Interviewer: The target is a MobA-like NTP transferase domain-containing protein from Pseudomonadota.

Target sequence: MSRPVGILLAAGQSRRFGSDKLLQPLPDGTPLALAAAENLRLALPETVAVVAKADGAVAGLLRAAGIPVVVNPGAEAGMGTSIACGVRARDSAAGWVIALADMPFIRPETIAAIAATLVDEHVIGAPAYAGKRGHPVGFGAAYRDALLKLDGDVGARGIVQAHAHRLRRVPTDDPGVLRDIDRPEDFQNLHRWRRSG

Starting binder: MSEEEEKRFRSALVALWIEFLLIRMSWEATGDYEEAERRLEELLEKIERVKERYGETGEKRGRALLRHIAEFREEMRRRRQ

In silico complex, binder last:
């Protein structure tokens, strides 16, 4: 039985950081996007990353880590275009787990639990920490055409809303499912978070 | 450090990470232990020069890369036998 594919969304720009947020080192020196990518790949060996520029340092870092990259030149139009780009690159997969490159603290065990819900091709899987739905979000194979049609105006939220009765919430004690790195101040508090935690 | 020095340091650190990861990828593809060790020794010299240039910041931000290199060398030795 084939496994779901991990899609790492690494093409976005932070308005607060500019284009180099994903290269910023965590306190131990690990680049932010590399930490996120390694967690995803540990859970899903079949992982592809979506980047904005073929010759950028983010692309170089992820390729060197052994992760195939695909380029979404339309990434500025929004996350939906990057999701569609990644699904198109692996459009015959048994499902897709959509992970954000600015969320480096999600444990591989959490990602694996989301992927496990996708044995049912009609399921949307997402973690829930302290009652709040987090990332990553998994989509079974039945959602391929809907994912491929995403454009820059709307992310996958519309798909989740339209199929709320198919949403499987997976309880977790992993606070990383809610924690993105979005502002420079978030790096100032990183000494309190540990990746092995 | 000045803003320009921090940018140079980040670029240098990312380049060192890329070099390590390429060495690991090459070894996974070829199994050439002696070539991987030779390249790692050269990389460690580069890392030491960056650490000396950036003082305490270089020491702290180099720790993860040095740990990964050490773990990789141990893994290579185990799989060689």
């Amino acid at each position: 039985m084939s496994r779901p594919v991990g899609i790492l969304l690494a093409a976005g720009q932070s308005r607060r950081f500019g284009s180099d947020k994903l290269l910023q080192p965590l306190p131990d020196g690990t680049p932010l996007a590399l930490a996120a990518a390694e967690n995803l790949r540990l859970a899903l060996p079949e992982t592809v990353a979506v980047v904005a520029k073929a010759d950028g340092a983010v692309a170089g870092l992820l390729r060197a880590a052994g992760i195939p990259v695909v380029v979404n030149p339309g990434a500025e139009a929004g996350m939906g275009t990057s999701i569609a780009c990644g699904v198109r690159a692996r459009d015959s997969a048994a499902g897709w787990v959509i992970a954000l490159a600015d969320m480096p603290f999600i444990r591989p065990e959490t990602i694996a639990a989301i992927a496990a819900t996708l044995v049912d091709e009609h399921v949307i899987g997402a973690p829930a920490y302290a009652g709040k739905r987090g990332h990553p979000v998994g989509f079974g194979a039945a959602y391929r055409d809907a994912l491929l049609k995403l454009d820059g105006d709307v992310g996958a939220r519309g798909i989740v809303q339209a199929h709320a009765h198919r949403l499987r919430r997976v309880p977790t004690d992993d606070p990383g499912v809610l924690r993105d790195i979005d502002r420079p101040e978030d790096f100032q508090n990183l000494h309190r978070w540990r990746r092995s935690g | 450090m000045s803003e320009e020095e921090e940018k140079r340091f980040r670029s240098a650190l990312v380049a060192l990470w890329i070099e390590f990861l390429l060495i690991r990828m090459s070894w996974e593809a070829t199994g050439d232990y002696e070539e991987a060790e030779r390249r790692l020794e050269e990389l460690l010299e580069k890392i030491e020069r960056v650490k000396e240039r950036y003082g305490e910041t270089g020491e702290k931000r180099g720790r993860a890369l040095l740990r990964h290199i050490a773990e990789f060398r141990e893994e290579m030795r185990r799989r060689r036998q």

Designer: Every structure and outcome here comes from prediction, and none has been measured.

Interviewer: The first step is A64W. On helix 3, binder Ala64 rests against target Asp28, and their backbones share a hydrogen bond. What does tryptophan do?

Designer: It is predicted to be severely damaging, so the starting design remains our reference, the best so far. The variant cannot be placed reliably on the target. With the backbones so close, there is probably no room for an indole ring.

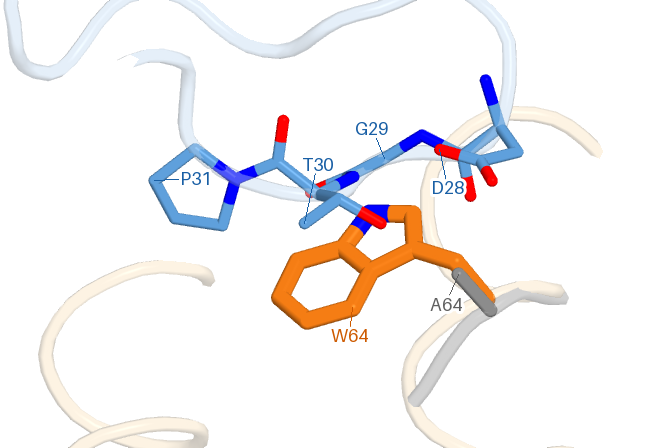
A64W laid onto the earlier pose near target Asp28, Gly29, Thr30 and Pro31, with the old side chain gray, the new one orange and target residues blue. Only one of the repeated predictions is pictured each time, with dashes for its possible hydrogen bonds; only those that persist from model to model count as bonds in the text.

Interviewer: On helix 1, binder Ile18 touches target Leu61. What about I18V?

Designer: The swap is predicted to be tolerated, with no real gain, and the reference stays. Valine still reaches Leu61, which suggests that isoleucine's extra carbon contributes little.

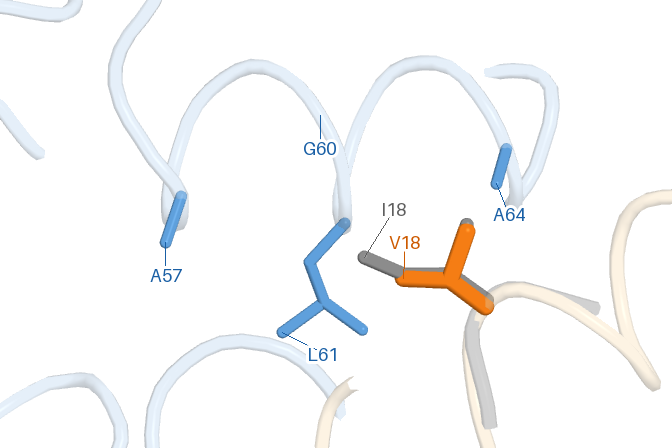
I18V beside target Ala57, Gly60, Leu61 and Ala64.

Interviewer: Next, L21M comes with A64Y. Binder Leu21 lies against target Leu34, Ala64 and Ala65, while the binder's own Ala64 meets target Asp28.

Designer: The pair underperforms badly in silico and is dropped. No dependable binding arrangement emerges. I suspect the tyrosine, given the result with tryptophan there, but the methionine's effect cannot be separated out.

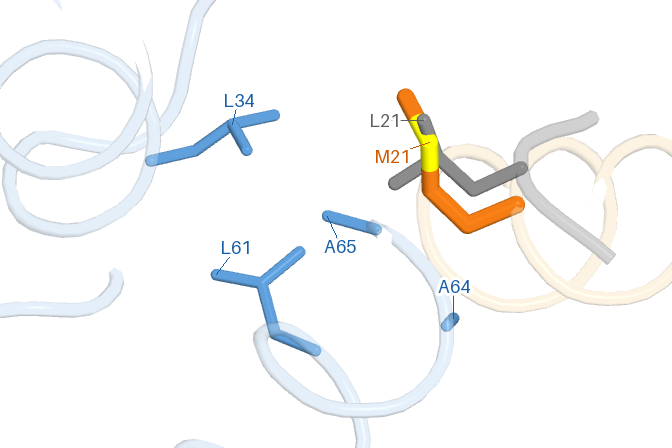
L21M among target Leu34, Leu61, Ala64 and Ala65.

Interviewer: Binder Arg10, on helix 1, forms a salt bridge with target Asp20 and lies along Leu23, Gln24 and Pro25. How does R10Q fare?

Designer: The calculation is indifferent, so arginine stays. Glutamine loses the salt bridge, keeps the other contacts and hydrogen-bonds to target Gln24. Either that bond compensates or the bridge matters little.

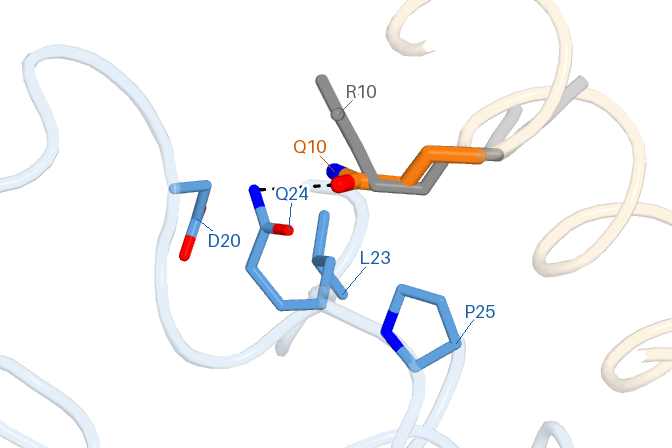
R10Q with target Asp20, Leu23, Gln24 and Pro25.

Interviewer: And I18F, where the binder's isoleucine meets target Leu61?

Designer: The modelled interface deteriorates sharply, and isoleucine is retained. The binder no longer has a convincing position on the target. Since valine fits too, this spot seems to accept compact aliphatic groups and lack space for a phenyl ring.

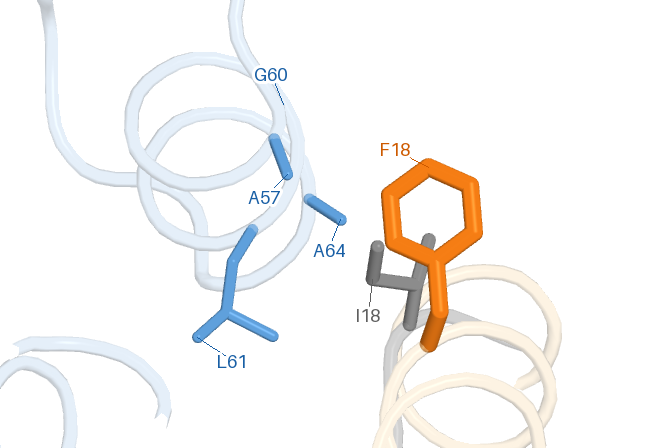
I18F beside target Ala57, Gly60, Leu61 and Ala64.

Interviewer: L21Y changes the binder leucine that contacts target Leu34, Ala64 and Ala65. What happens?

Designer: It is predicted to be tolerated, without displacing the reference. Tyrosine keeps those neighbors, and both it and binder His68 hydrogen-bond to target Glu38. Binder Arg24 is no longer near the like-charged target Arg41, but binder Leu22 loses touch with target Ala64. The gains and losses may cancel.

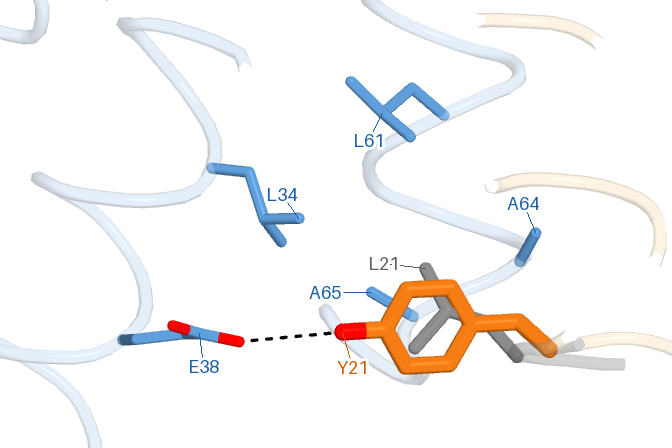
L21Y with target Leu34, Glu38, Leu61, Ala64 and Ala65.

Interviewer: On helix 3, binder Arg61 leans on target Pro25 and Gly29. What does R61Y do?

Designer: It outperforms the reference in silico and is carried forward. Tyrosine holds both contacts and adds target Pro27. Aromatic rings often sit well against prolines, which probably explains why it suits this loop.

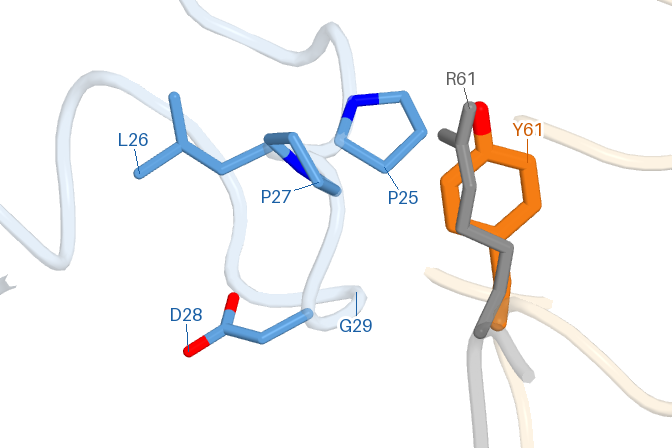
R61Y against the target loop from Pro25 to Gly29.

Interviewer: Now R10D with H68Y. In this reference, binder Arg10 contacts target Leu23, Gln24 and Pro25, and binder His68 only grazes target Asp28 and Thr30.

Designer: The calculation strongly disfavors the pair, and neither swap is kept. Asp10 makes only faint contact with target Gln24 and Pro25, as does Tyr68 with Thr30 and Glu38. Losing Leu23 while bringing a negative charge near target Asp20 could hurt, though either swap may be responsible.

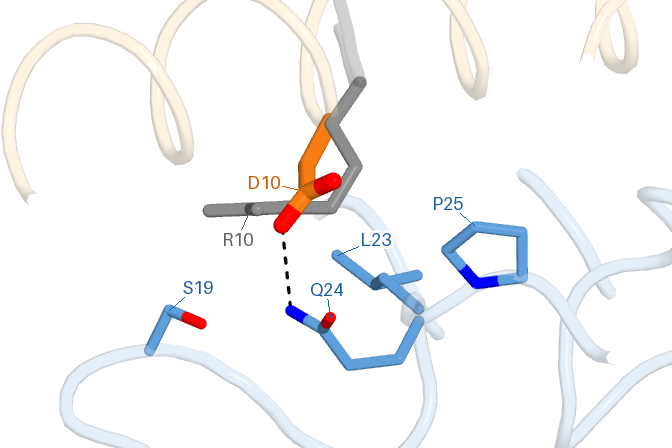
R10D near target Ser19, Leu23, Gln24 and Pro25.

Interviewer: What about W17I with I18Y? Binder Trp17 hydrogen-bonds to the backbone of target Gly29 and covers that residue, Thr30, Pro31 and Leu34. Binder Ile18 touches target Gly60 and Leu61.

Designer: Together they are predicted to be highly damaging, so the reference holds. The binder moves to another surface, with Ile17 against target Glu109 and Tyr18 against Arg3, Ala112, Ala115 and Ala116. Isoleucine cannot supply the indole's hydrogen bond, and tyrosine may crowd position 18 as phenylalanine seems to. Either could undo the original fit.

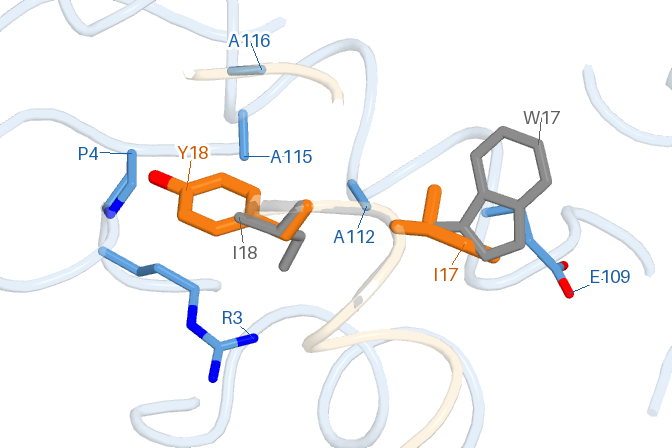
I18Y and W17I, with the old binder laid onto the new pose, near target Arg3, Glu109, Ala112, Ala115 and Ala116.

Interviewer: Binder Tyr61 spans target Pro25, Pro27 and Gly29. How does Y61V compare?

Designer: It underperforms in silico, and tyrosine stays. Valine reaches only Gly29, supporting the idea that this position needs enough reach to cover the prolines.

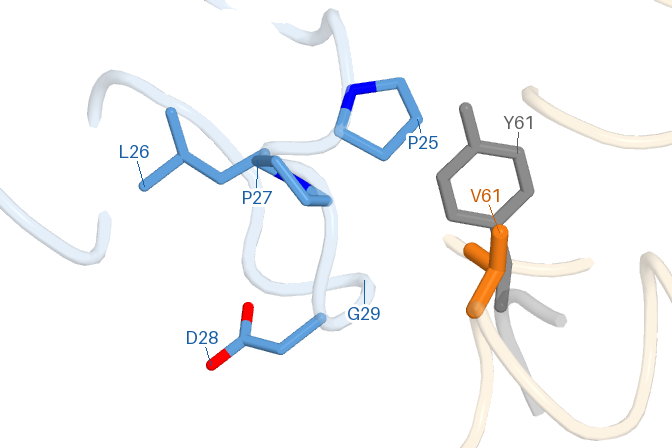
Y61V against the target loop from Pro25 to Gly29.

Interviewer: Then R10V, replacing the binder arginine that runs along target Leu23, Gln24 and Pro25?

Designer: The modelled interface improves, and this becomes the reference. Valine touches the same residues, so the contacts alone don't explain the gain. Perhaps a short, uncharged side chain settles there more easily than a long, flexible one.

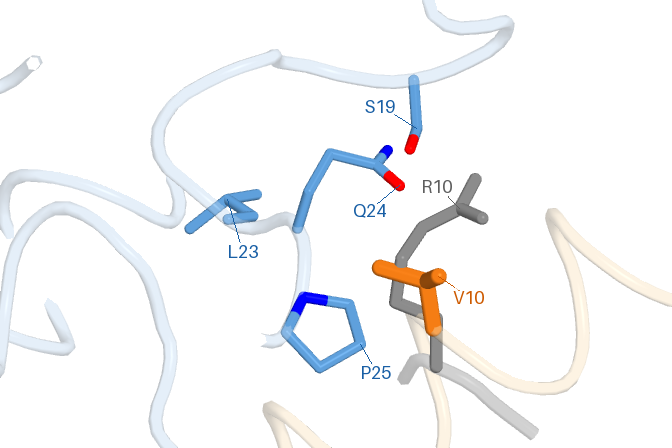
R10V near target Ser19, Leu23, Gln24 and Pro25.

Interviewer: With binder Val10 now against Leu23, Gln24 and Pro25 of the target, what does V10N do?

Designer: It comes out about level in the calculation, and valine stays. Asparagine just brushes Gln24 and Pro25. Binder Tyr61 loses target Leu26 and Pro27, and binder Ala64 loses its backbone bond to target Asp28. Perhaps in compensation, binder His68 bonds to that backbone and binder Trp17 gains contact with target Gly29. Position 10 apparently need not be hydrophobic.

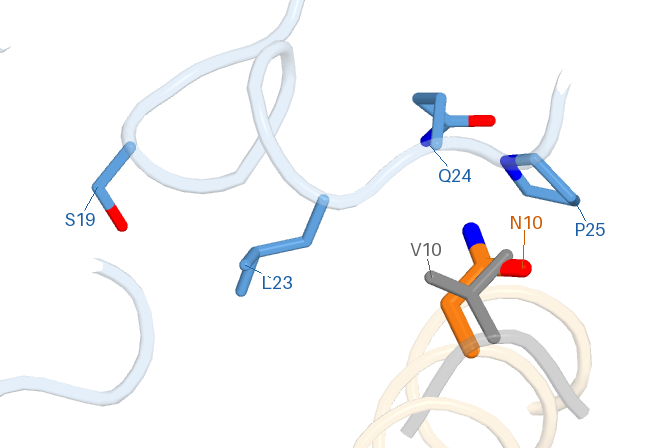
V10N near target Ser19, Leu23, Gln24 and Pro25.

Interviewer: R53E reverses a charge on helix 2, where binder Arg53 has no lasting contact with the target. Does it matter?

Designer: The modelled interface is essentially unchanged, and the swap is not kept. Glutamate doesn't engage the target either, presumably because it is too far away.

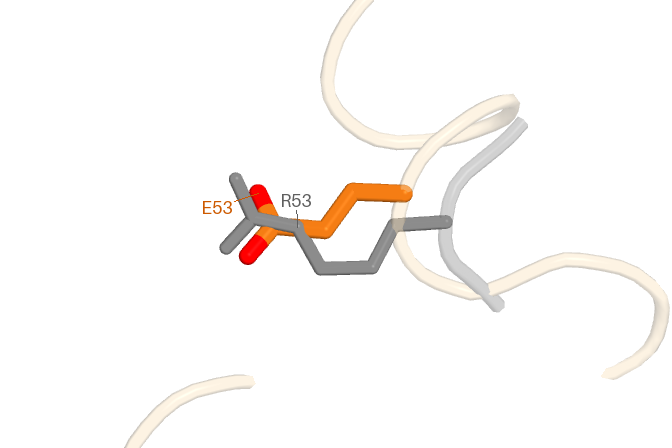
R53E, with no target residue close enough to draw.

Interviewer: This step pairs M25Q with K60L. Binder Met25 touches target Ala64, and binder Lys60 skims target Pro27 and Asp28.

Designer: The combination is predicted to be tolerated, leaving the reference as it is. Gln25 trades the Ala64 contact for a hydrogen bond to the backbone of target Arg63, possibly an even exchange. Leu60 stays as peripheral as the lysine.

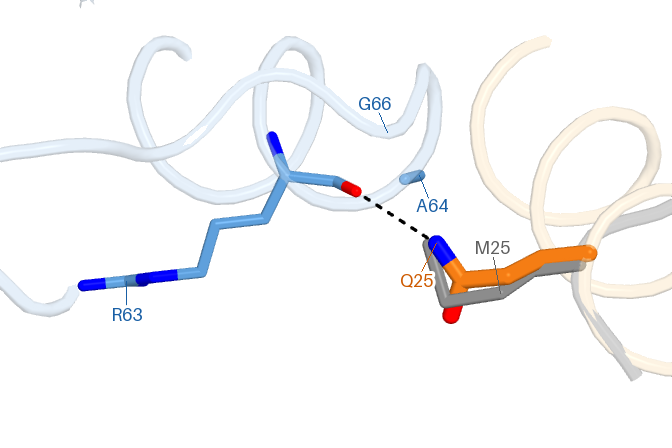
M25Q beside target Arg63, Ala64 and Gly66.

Interviewer: And M25I alone, at that same contact with target Ala64?

Designer: The calculation disfavors it, so methionine remains. Isoleucine still touches Ala64, and the contacts offer no explanation. Its branching close to the backbone may fit less well than a flexible chain.

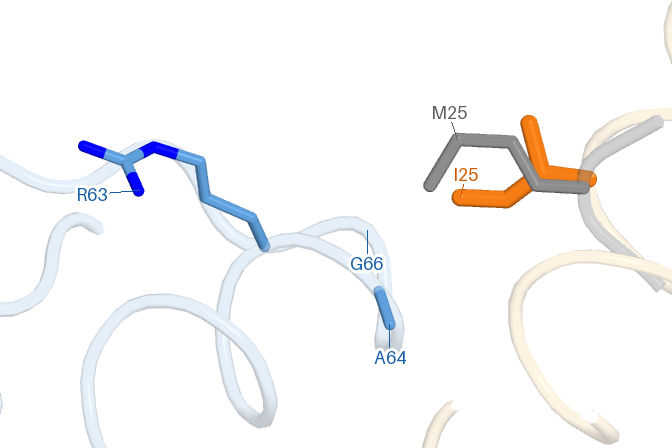
M25I beside target Arg63, Ala64 and Gly66.

Interviewer: What about M25K with H68R? Binder Met25 rests on target Ala64, and binder His68 has no consistent partner in this reference.

Designer: The pair is predicted to be advantageous, and both swaps are kept. Lys25 hydrogen-bonds to the backbone of target Arg63, and Arg68 forms a salt bridge with target Glu38. Binder Ala64 also gains contact with target Gly29, while binder Arg24 is no longer close to target Arg41. The salt bridge is a plausible cause, since Gln25 makes a similar backbone bond in a step with no gain, but neither swap appears alone.

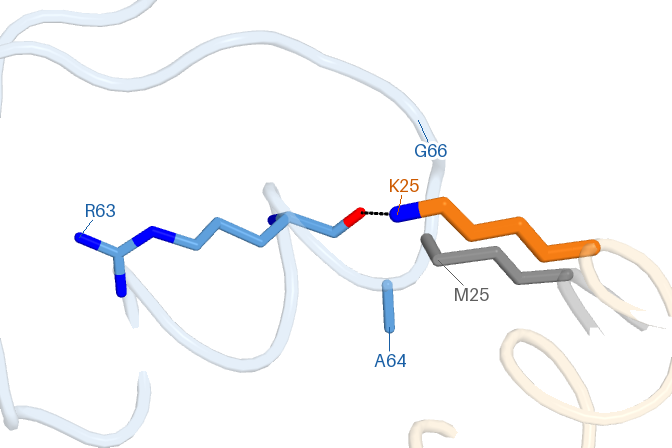
M25K beside target Arg63, Ala64 and Gly66.

Interviewer: Which design is best overall?

Designer: The one carrying R10V, M25K, R61Y and H68R. It far outperforms the start in silico, and its interface is predicted with confidence.

Final binder: MSEEEEKRFVSALVALWIEFLLIRKSWEATGDYEEAERRLEELLEKIERVKERYGETGEKYGRALLRRIAEFREEMRRRRQ

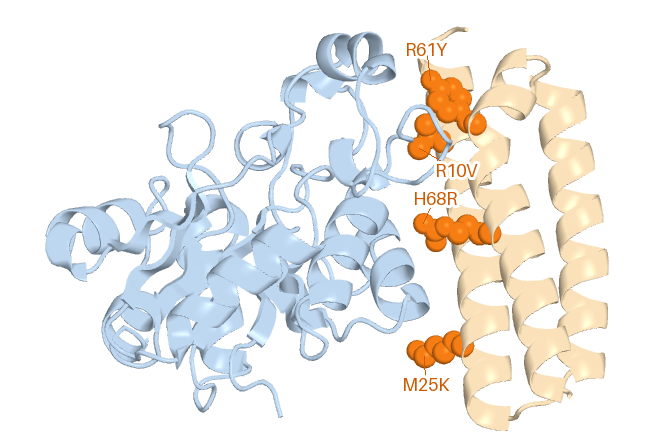
The final complex, with the target pale blue, the binder pale orange and the side chains that differ from the start as orange spheres.

Interviewer: So what does this target want from a binder?

Designer: The predictions favor a largely nonpolar face on helix 1. Binder Val10, Leu13 and Val14 cover target Leu23 and Pro25, and position 10 does best with a short, uncharged side chain. Binder Trp17 bonds to the backbone of target Gly29 and lies over Thr30, Pro31 and Leu34. Position 18 suits isoleucine or valine against target Leu61, and position 21 takes leucine or tyrosine against target Leu34, Ala64 and Ala65.

On helix 3, they favor tyrosine at 61 over the target's loop prolines and a small residue at 64, where the backbones meet. Binder Arg67 and Arg68 pair with target Asp28 and Glu38, though Arg67 is never varied and Arg68 is favored only in combination with Lys25.

They argue against aromatic bulk at binder positions 18 and 64, valine at 61 and isoleucine at 25. Aspartate at 10, tyrosine at 68 and the loss of Trp17 also look risky, although that evidence comes only from paired swaps.